# Interface mutations in a nanobody against a DUF5615 domain-containing protein

The target is a bacterial DUF5615 domain-containing protein: MLPLLADENFNNNIVRGVLRRADDTDIVRVQDVGLSGADDPTVLEWPAQHQRVLLTHDVSTITAFAYDRIRKGKPMPGVFEVNRKVALSLAIEEIHALSTCSEEGEWEGQVRYLPLR

The starting binder is a 123-residue nanobody (VHH): QVQLQESGGGLVQAGGSLRLSCTTSGRTSGISALSWFRQAPGEEREFVGAIRVNVSYTDYADSVKGRFTISRDNAKNTFYLQMNSLKTEDTAVYYCAALAKESDEYPLQTFYWGQGTQVTVSS

Structure prediction before any mutation:
């Protein structure tokens, strides 16, 4: 199962919906690991140290910092970008499917926009 | 490119069983997981379950857990969805999907979809 970190501003209804589909989903939130209000470099460094893929709605600054980590040869386990206009149920089903279909490390160096299809 | 074809759908009475097949062809070496989804009329697509290609890991949506089983036959490039104790709520078009790399040069993974097979559970 793919370990996930939800950005502080990530829609909590998506997190709750994924857990309702599978209560053993390995997902934590930035605010639950003591990183409330942390800047973007910190929000990318922590999941790198814990082999987690970041879930975010931020398509600009997080994305830029993620690519900066890759360019500098730093670990970047993955970023899943979800547009706020994506239907709630579709985001939930896609994240549930990716969590089930993937393992730690399989998204290294990738920034992907969900849904993949 | 990976290609998927479902088969085995049909009409079945509630309480009955049905086995769906998904045959993979084309560029199959990049597949990391096979999954089943379903879509009832007027509903969004629902994840049913998945099997990882490189390990014996399966997991299912809670609504089908204990009734549905995913298995594979590597010699035939075929994955199965065994559906037992079927309910009218299981009526849907069932899709298999592969999480697979686009190419060897681009290791970006995406879902590839079959055309779907209809399952109708009558009371």
């Amino acid at each position: 199962m793919l370990p996930l970190l939800a950005d502080e501003n990530f829609n909590n209804n998506i997190v709750r919906g994924v857990l309702r589909r599978a209560d053993d989903t390995d997902i934590v939130r930035v605010q639950d690991v003591g990183l409330s209000g942390a800047d973007d470099p910190t929000v990318l460094e922590w999941p790198a140290q814990h082999q987690r893929v970041l879930l975010t709605h931020d398509v600009s600054t997080i994305t830029a910092f993620a690519y900066d980590r890759i360019r500098k040869g730093k670990p970047m386990p993955g970023v899943f970008e979800v547009n706020r206009k994506v239907a709630l149920s579709l985001a939930i089903e896609e994240i549930h499917a990716l969590s089930t279909c993937s393992e730690e490390g399989e998204w290294e160096g990738q920034v992907r926009y969900l849904p993949l299809r | 490119q990976v290609q998927l074809q479902e088969s085995g759908g049909g009409l079945v009475q509630a309480g009955g069983s049905l086995r769906l097949s998904c045959t993979t062809s084309g560029r199959t070496s990049g597949i990391s997981a096979l999954s089943w989804f379903r879509q009832a009329p007027g509903e969004e697509r629902e994840f049913v379950g998945a099997i990882r290609v490189n390990v014996s890991y399966t997991d299912y949506a809670d609504s089908v857990k204990g009734r549905f089983t995913i298995s594979r036959d590597n010699a035939k490039n075929t994955f199965y969805l065994q559906m037992n104790s079927l309910k009218t709520e299981d009526t849907a078009v069932y899709y298999c999907a592969a999480l697979a790399k686009e190419s060897d040069e681009y290791p970006l993974q995406t879902f590839y979809w079959g055309q779907g097979t209809q399952v109708t559970v009558s009371s």

Residues are numbered sequentially along each chain, not by an antibody scheme. All structures and effects on binding are computed predictions, not measurements.

The site centres on a target helix running from S89 to C101 and continues through the following loop and strand to the C-terminal R117. In the starting design, binder framework residues F37, E44, E46 and F47 lie along the helix. Binder A33, R52, L99 and F111 gather around target C101, while CDR3 also reaches target W107, Q110 and R112. Each candidate is compared with its parent, the best design at that point.

## CDR3 beside target Q110

The first candidate carries P107R, replacing a CDR3 proline that only grazes target Q110. Once this variant is adopted, the binder is predicted to bind more tightly, and it becomes the parent. The arginine also makes only marginal contact with Q110, so the contacts do not explain the gain. Removing proline may let the loop take a more suitable shape.

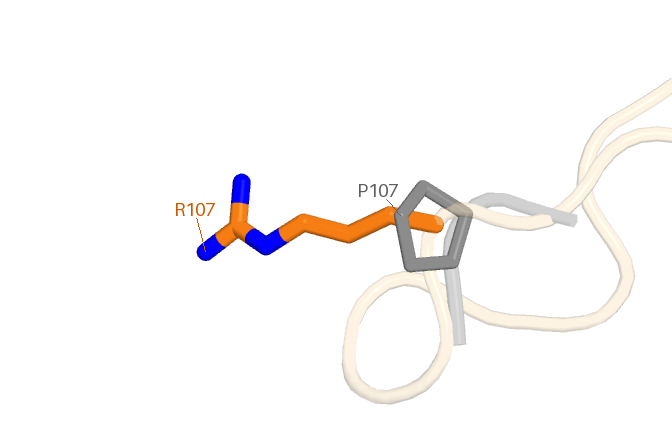
The P107R site, with no target residue near enough to draw; close-ups show the old side chain in gray, the new one in orange and target residues in blue. Here and below, any dashes link polar atoms that lie close in one sampled model; only those that persist from model to model count as bonds in the text.

## The helix end and the acidic loop

A50V enlarges a CDR2 alanine that lightly touches target T100 and C101. If the binder is given this mutation, it is expected to bind worse, so the parent is kept. Valine does pack against C101, but binder A33 loses that contact, and binder F47 loses both its backbone hydrogen bond to target E93 and its packing on A97. The added bulk probably disturbs how neighbouring residues sit on the helix.

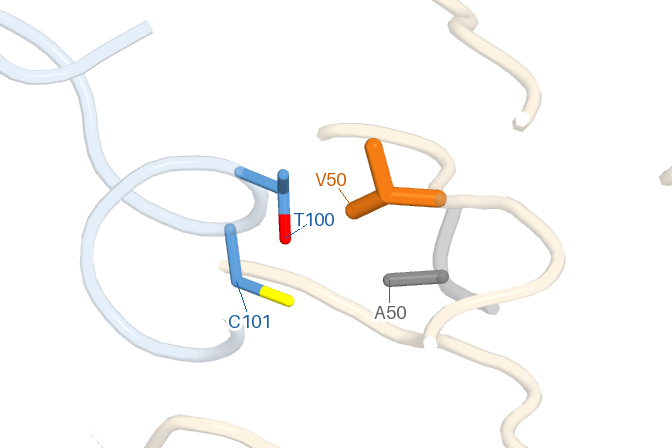
A50V beside target T100 and C101.

S32D places an acid in CDR1, where serine just brushes target E106. If it is introduced, predicted binding weakens sharply, and the binder can no longer be placed on the target with confidence. Repulsion between the new aspartate and E106 is a plausible cause.

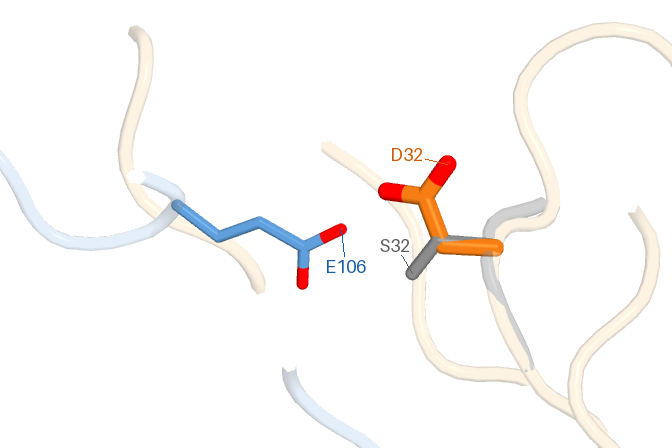
S32D laid onto the parent's pose, with target E106.

R52W replaces a CDR2 arginine that packs against target C101 and E103 and hydrogen-bonds to the backbone of S102. Modelled binding after this mutation deteriorates greatly, and no reliable complex emerges. A rigid, neutral indole seems a poor substitute for a flexible cation at the start of an acidic loop.

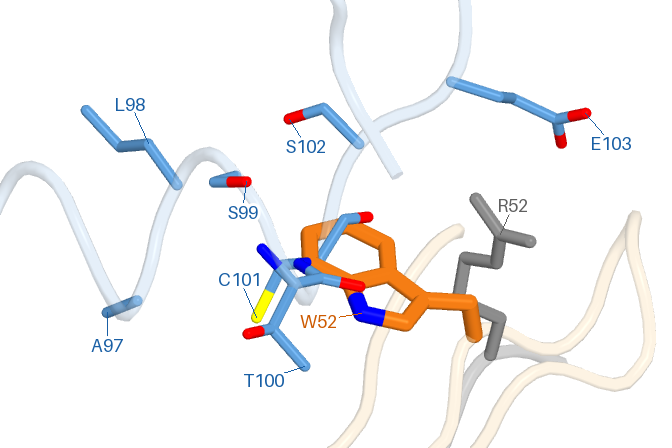
R52W superimposed on the parent's pose, with target residues A97 through E103.

## Packing along the strand and helix

L108D changes a CDR3 leucine that rests against target Q110 in the strand. With this mutation, computed binding goes down steeply and the binder's position becomes uncertain. Aspartate is shorter than leucine and costly to remove from water, so it probably cannot supply the same packing.

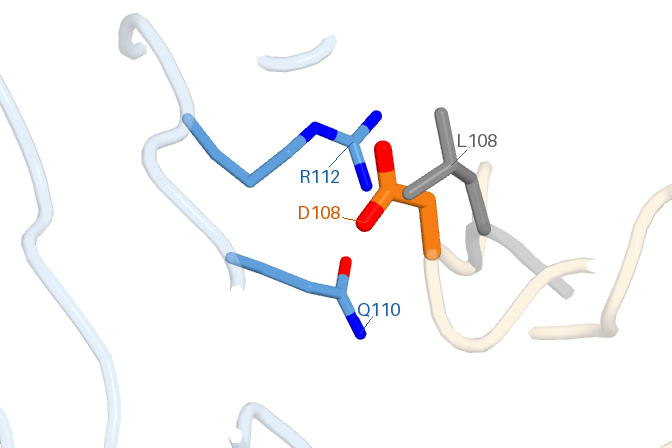
L108D on the parent's pose, next to target Q110 and R112.

F111A removes the CDR3 aromatic ring that contacts target L98, C101 and L116. Once alanine takes its place, the binder is predicted to bind far more loosely. No dependable pose results, probably because a methyl group leaves most of this hydrophobic patch uncovered.

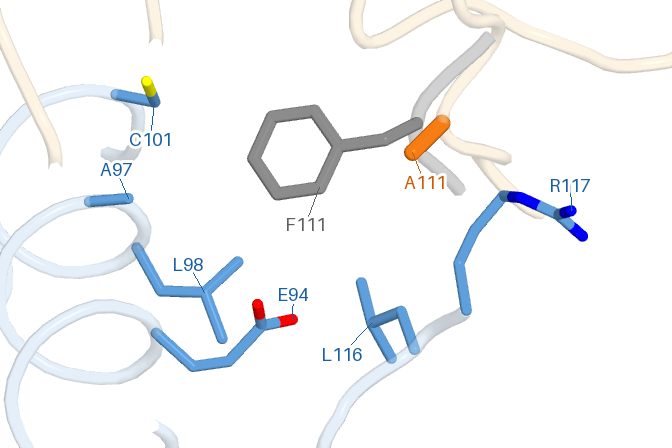
F111A overlaid on the parent's pose, with target residues including L98, C101 and L116.

F111R exchanges the same ring for a long, positively charged side chain. Given this mutation, the binder is expected to bind worse. The arginine forms a salt bridge with target E94 and still touches L116, but the pose shifts. Binder F37 moves from target A97 to L90, and binder S32 and S35 gain contacts, while binder A33 leaves target C101 and binder F47 loses its hydrogen bond to target E93. The new interactions apparently do not repay the lost packing on L98 and C101.

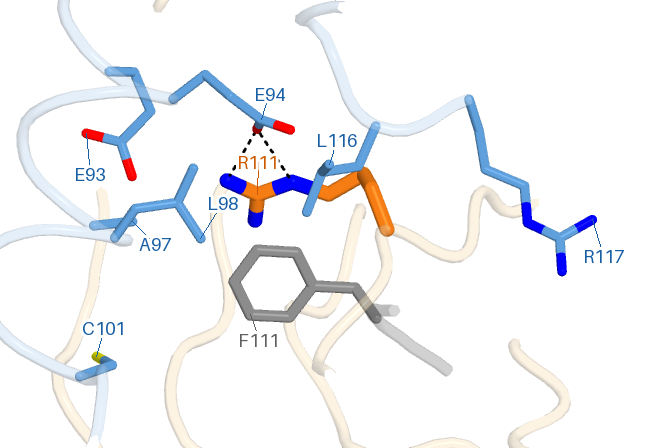
F111R among target residues including E94, L98, C101 and L116.

R52A truncates the CDR2 arginine that spans target C101, S102 and E103. If it is introduced, binding is predicted to weaken severely, with no well-defined complex. Since a small and a bulky replacement both fare badly, the loss of arginine's own interactions is a likelier cause than crowding alone.

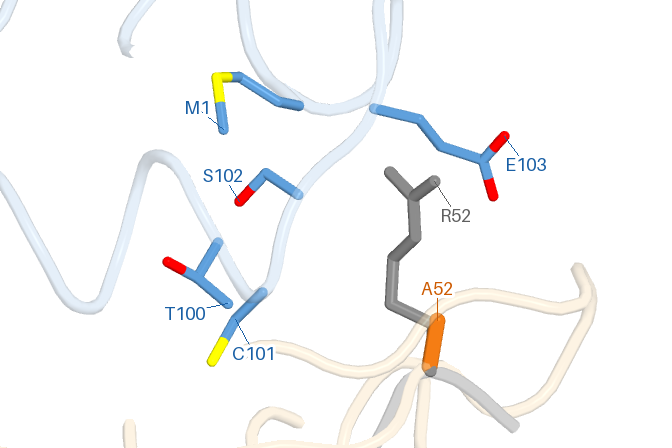
R52A placed on the parent's pose, near target C101, S102 and E103.

F111I puts a branched aliphatic side chain in place of the ring lying on target L98, C101 and L116. Computed binding after this mutation deteriorates greatly, and the binder has no convincing placement. Hydrophobicity alone appears insufficient here, and the reach and flat face of phenylalanine probably matter.

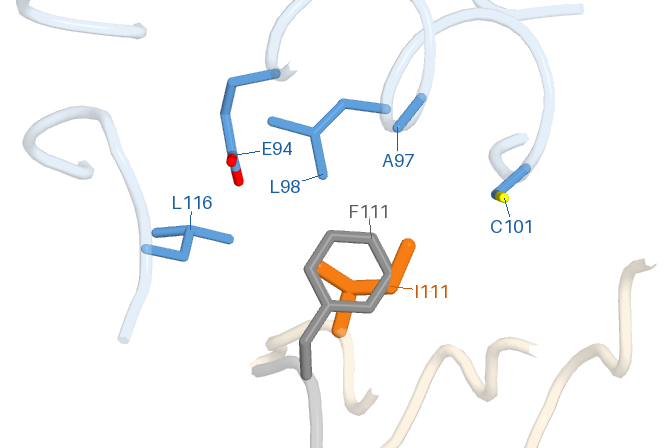
F111I with target E94, A97, L98, C101 and L116.

## The rim of the interface

Y106N, made in the P107R parent, replaces a CDR3 tyrosine that has no persistent contact with the target. With this mutation, predicted binding goes up, and P107R+Y106N becomes the parent. The asparagine makes no lasting contact either. The benefit may be indirect, perhaps through the conformation of CDR3.

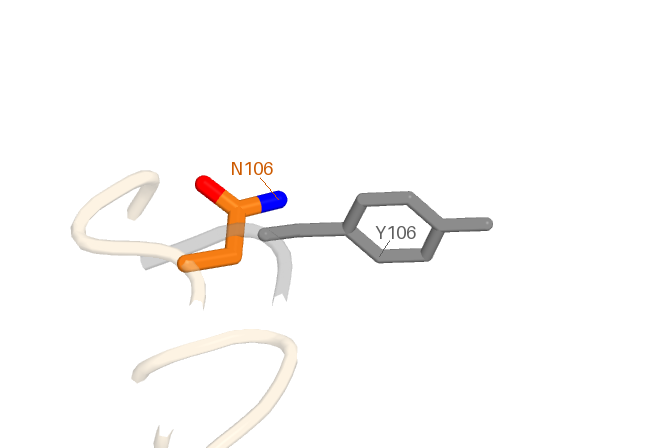
The Y106N site, with no target residue close enough to be shown.

V55H alters a CDR2 valine that scarcely reaches target E103. Once this variant is adopted, the modelled binder holds the target more tightly, and P107R+Y106N+V55H is carried forward. Histidine hydrogen-bonds to E103, which a valine side chain cannot do. Binder R52 trades its packing on target C101 for a hydrogen bond to that residue's backbone and gains a salt bridge with target E106. Binder D62 now packs against target R21, and binder E46 no longer holds its charge close to target E93, although binder R45 loses contact with target L90. A better polar match to the acidic loop probably contributes to the gain.

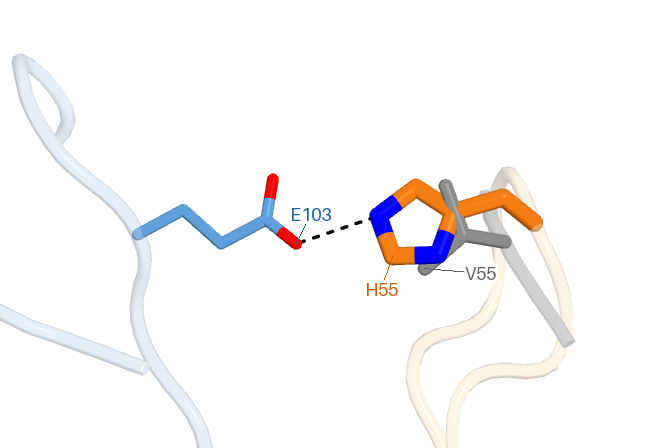
V55H beside target E103.

## The core around target C101

A33K puts a long, charged side chain where a CDR1 alanine sits directly against target C101. If the binder is given this mutation, it is expected to bind far worse. No trustworthy pose is found, which suggests that this close-packed spot has no room for lysine, despite the acidic loop nearby.

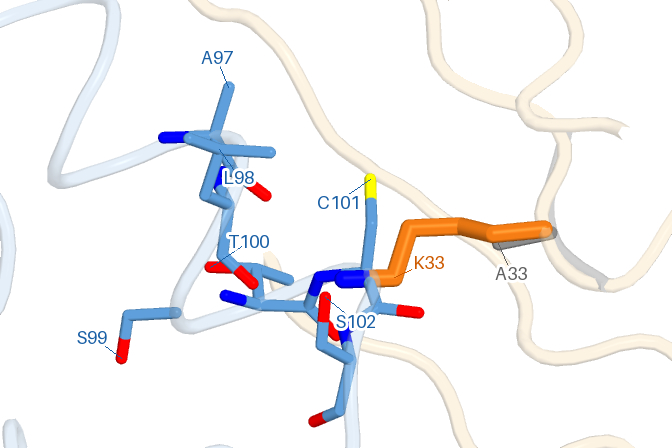
A33K laid onto the parent's pose, with target residues A97 through S102.

L99V shortens a CDR3 leucine that contacts both target C101 and W107. If it is introduced, predicted binding weakens greatly and the arrangement of the complex becomes uncertain. Valine is still hydrophobic, but it branches closer to the backbone and probably cannot bridge the two target residues.

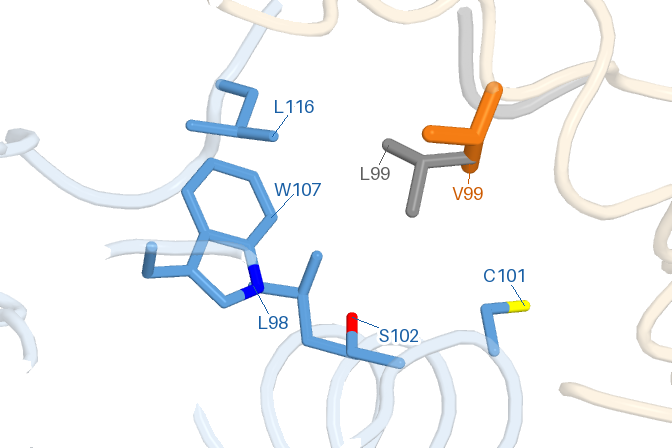
L99V on the parent's pose, with target residues including L98, C101 and W107.

R52W is now tested in the parent carrying H55, where the arginine forms salt bridges with target E103 and E106 and a hydrogen bond to the C101 backbone. Modelled binding again deteriorates sharply, leaving no reliable pose. Tryptophan cannot form either salt bridge, and the neighbouring histidine apparently does not compensate.

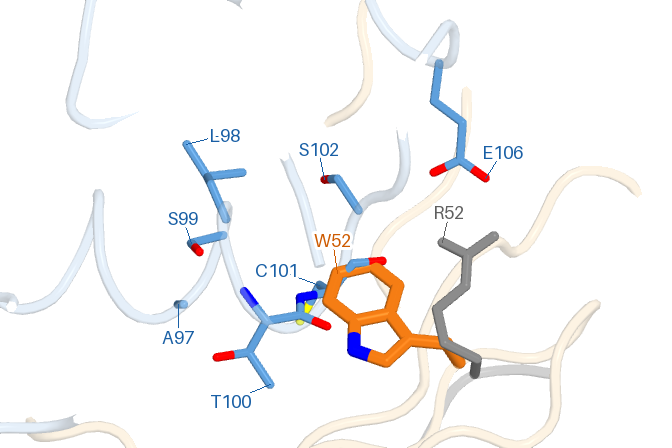
R52W overlaid on the parent's pose, with target residues including C101, S102 and E106.

R52K keeps the positive charge of the arginine that pairs with both glutamates but changes its tip to an amine. With this mutation, computed binding goes down steeply. Lysine retains the salt bridge to target E103 and hydrogen-bonds to the S102 backbone, but lacks the links to E106 and C101. Binder S32 picks up a hydrogen bond to E106, while binder E44 and W113 lose their packing on target S89 and R117, respectively. The site seems to need arginine's broad guanidinium group, which can engage several partners at once.

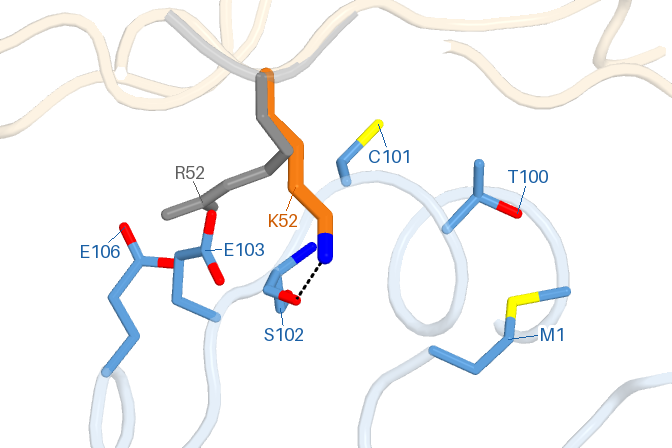
R52K among target residues including C101, S102, E103 and E106.

F111I is also retested in this parent, where the phenylalanine lies against target L98 and C101 and its backbone hydrogen-bonds to R117. Once isoleucine is in place, the binder is predicted to bind far more loosely. A pose is obtained this time, but isoleucine only skims target E94, A97, L98, C101 and L116. Despite new contacts from binder S32, F37 and E44, binder A33 and F47 lose contacts with the helix. This supports the inference that the ring fills the patch and helps seat the surrounding interface.

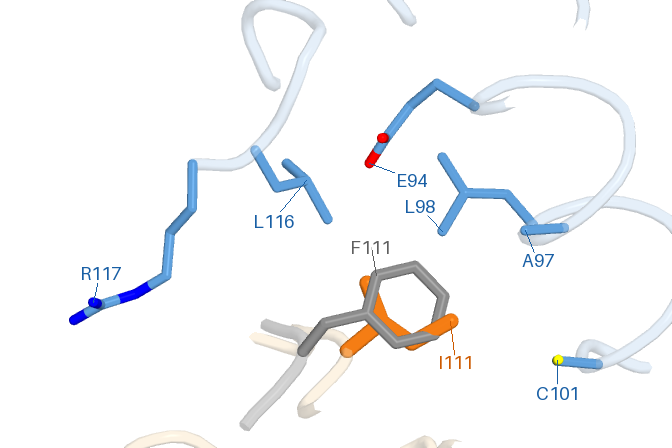
F111I with target residues including L98, C101, L116 and R117.

## Positions flanking the core

Y112E introduces an acid at a CDR3 tyrosine that has no consistent target contact. Given this mutation, the binder is expected to bind worse. Glutamate finds no stable partner either. Binder W113 and E44 lose their packing on target R117 and S89, and the negative charge of binder E46 comes close to target E93. The tyrosine may therefore support the binding surface from within the nanobody.

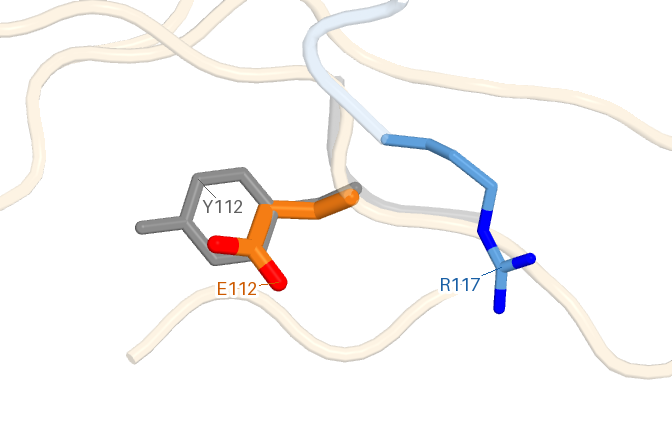
Y112E near target R117.

S35H enlarges a CDR1 serine that makes only glancing contact with target C101. If it is introduced, binding is predicted to weaken severely, and the binder cannot be positioned reliably. As at binder positions 33 and 50, there is probably little room for a larger side chain facing the helix.

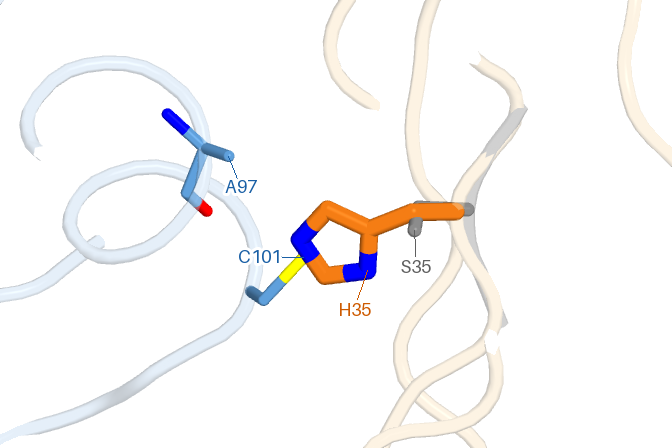
S35H superimposed on the parent's pose, beside target A97 and C101.

Q109F replaces a CDR3 glutamine that hydrogen-bonds to the backbone of target E106, packs against W107 and bonds through its own backbone to R112. Computed binding after this mutation deteriorates greatly, with no well-defined complex. Phenylalanine cannot make the side-chain hydrogen bond, and its bulk may also push CDR3 away from the target strand.

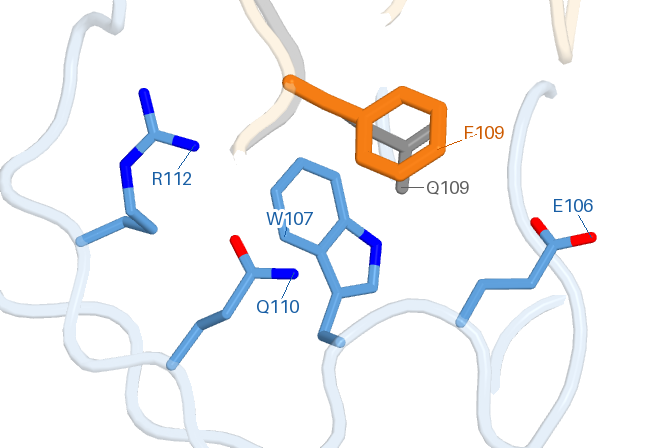
Q109F placed on the parent's pose, with target E106, W107, Q110 and R112.

## The whole interface

The best design overall is P107R+Y106N+V55H: QVQLQESGGGLVQAGGSLRLSCTTSGRTSGISALSWFRQAPGEEREFVGAIRVNHSYTDYADSVKGRFTISRDNAKNTFYLQMNSLKTEDTAVYYCAALAKESDENRLQTFYWGQGTQVTVSS

It is predicted to bind far better than the starting design, although confidence in its modelled interface is only moderate. In this complex, binder R107 hydrogen-bonds to the backbone of target E108 and through its own backbone to target Q110. Neither bond is seen with P107R alone.

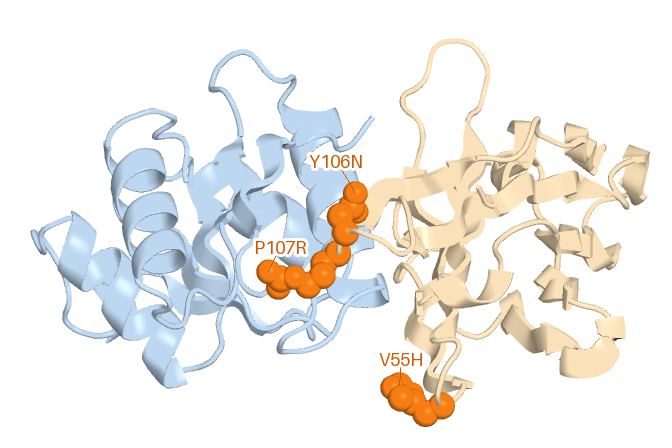
The final complex, with the target in pale blue, the binder in pale orange and the side chains changed by P107R+Y106N+V55H as orange spheres.

Against this target, the predictions favor a closely fitted hydrophobic core around C101. The binder does best with phenylalanine at 111, leucine at 99 and small residues at 33, 35 and 50, while its F37 and F47 lie along the helix. The target's acidic loop favors arginine at binder position 52 and a hydrogen-bonding histidine at 55. Toward the target strand, the preferred binder residues are leucine at 108 and glutamine at 109, with arginine over proline at 107. Asparagine at 106 and tyrosine at 112 are favored without steady target contacts.

The predictions argue against added bulk facing C101, acids at binder positions 32, 108 and 112, and an aromatic ring at 52 or 109. Even R52K, L99V and F111I, which preserve charge or hydrophobicity, bring large predicted losses, so side-chain shape at these positions appears to matter alongside chemical class.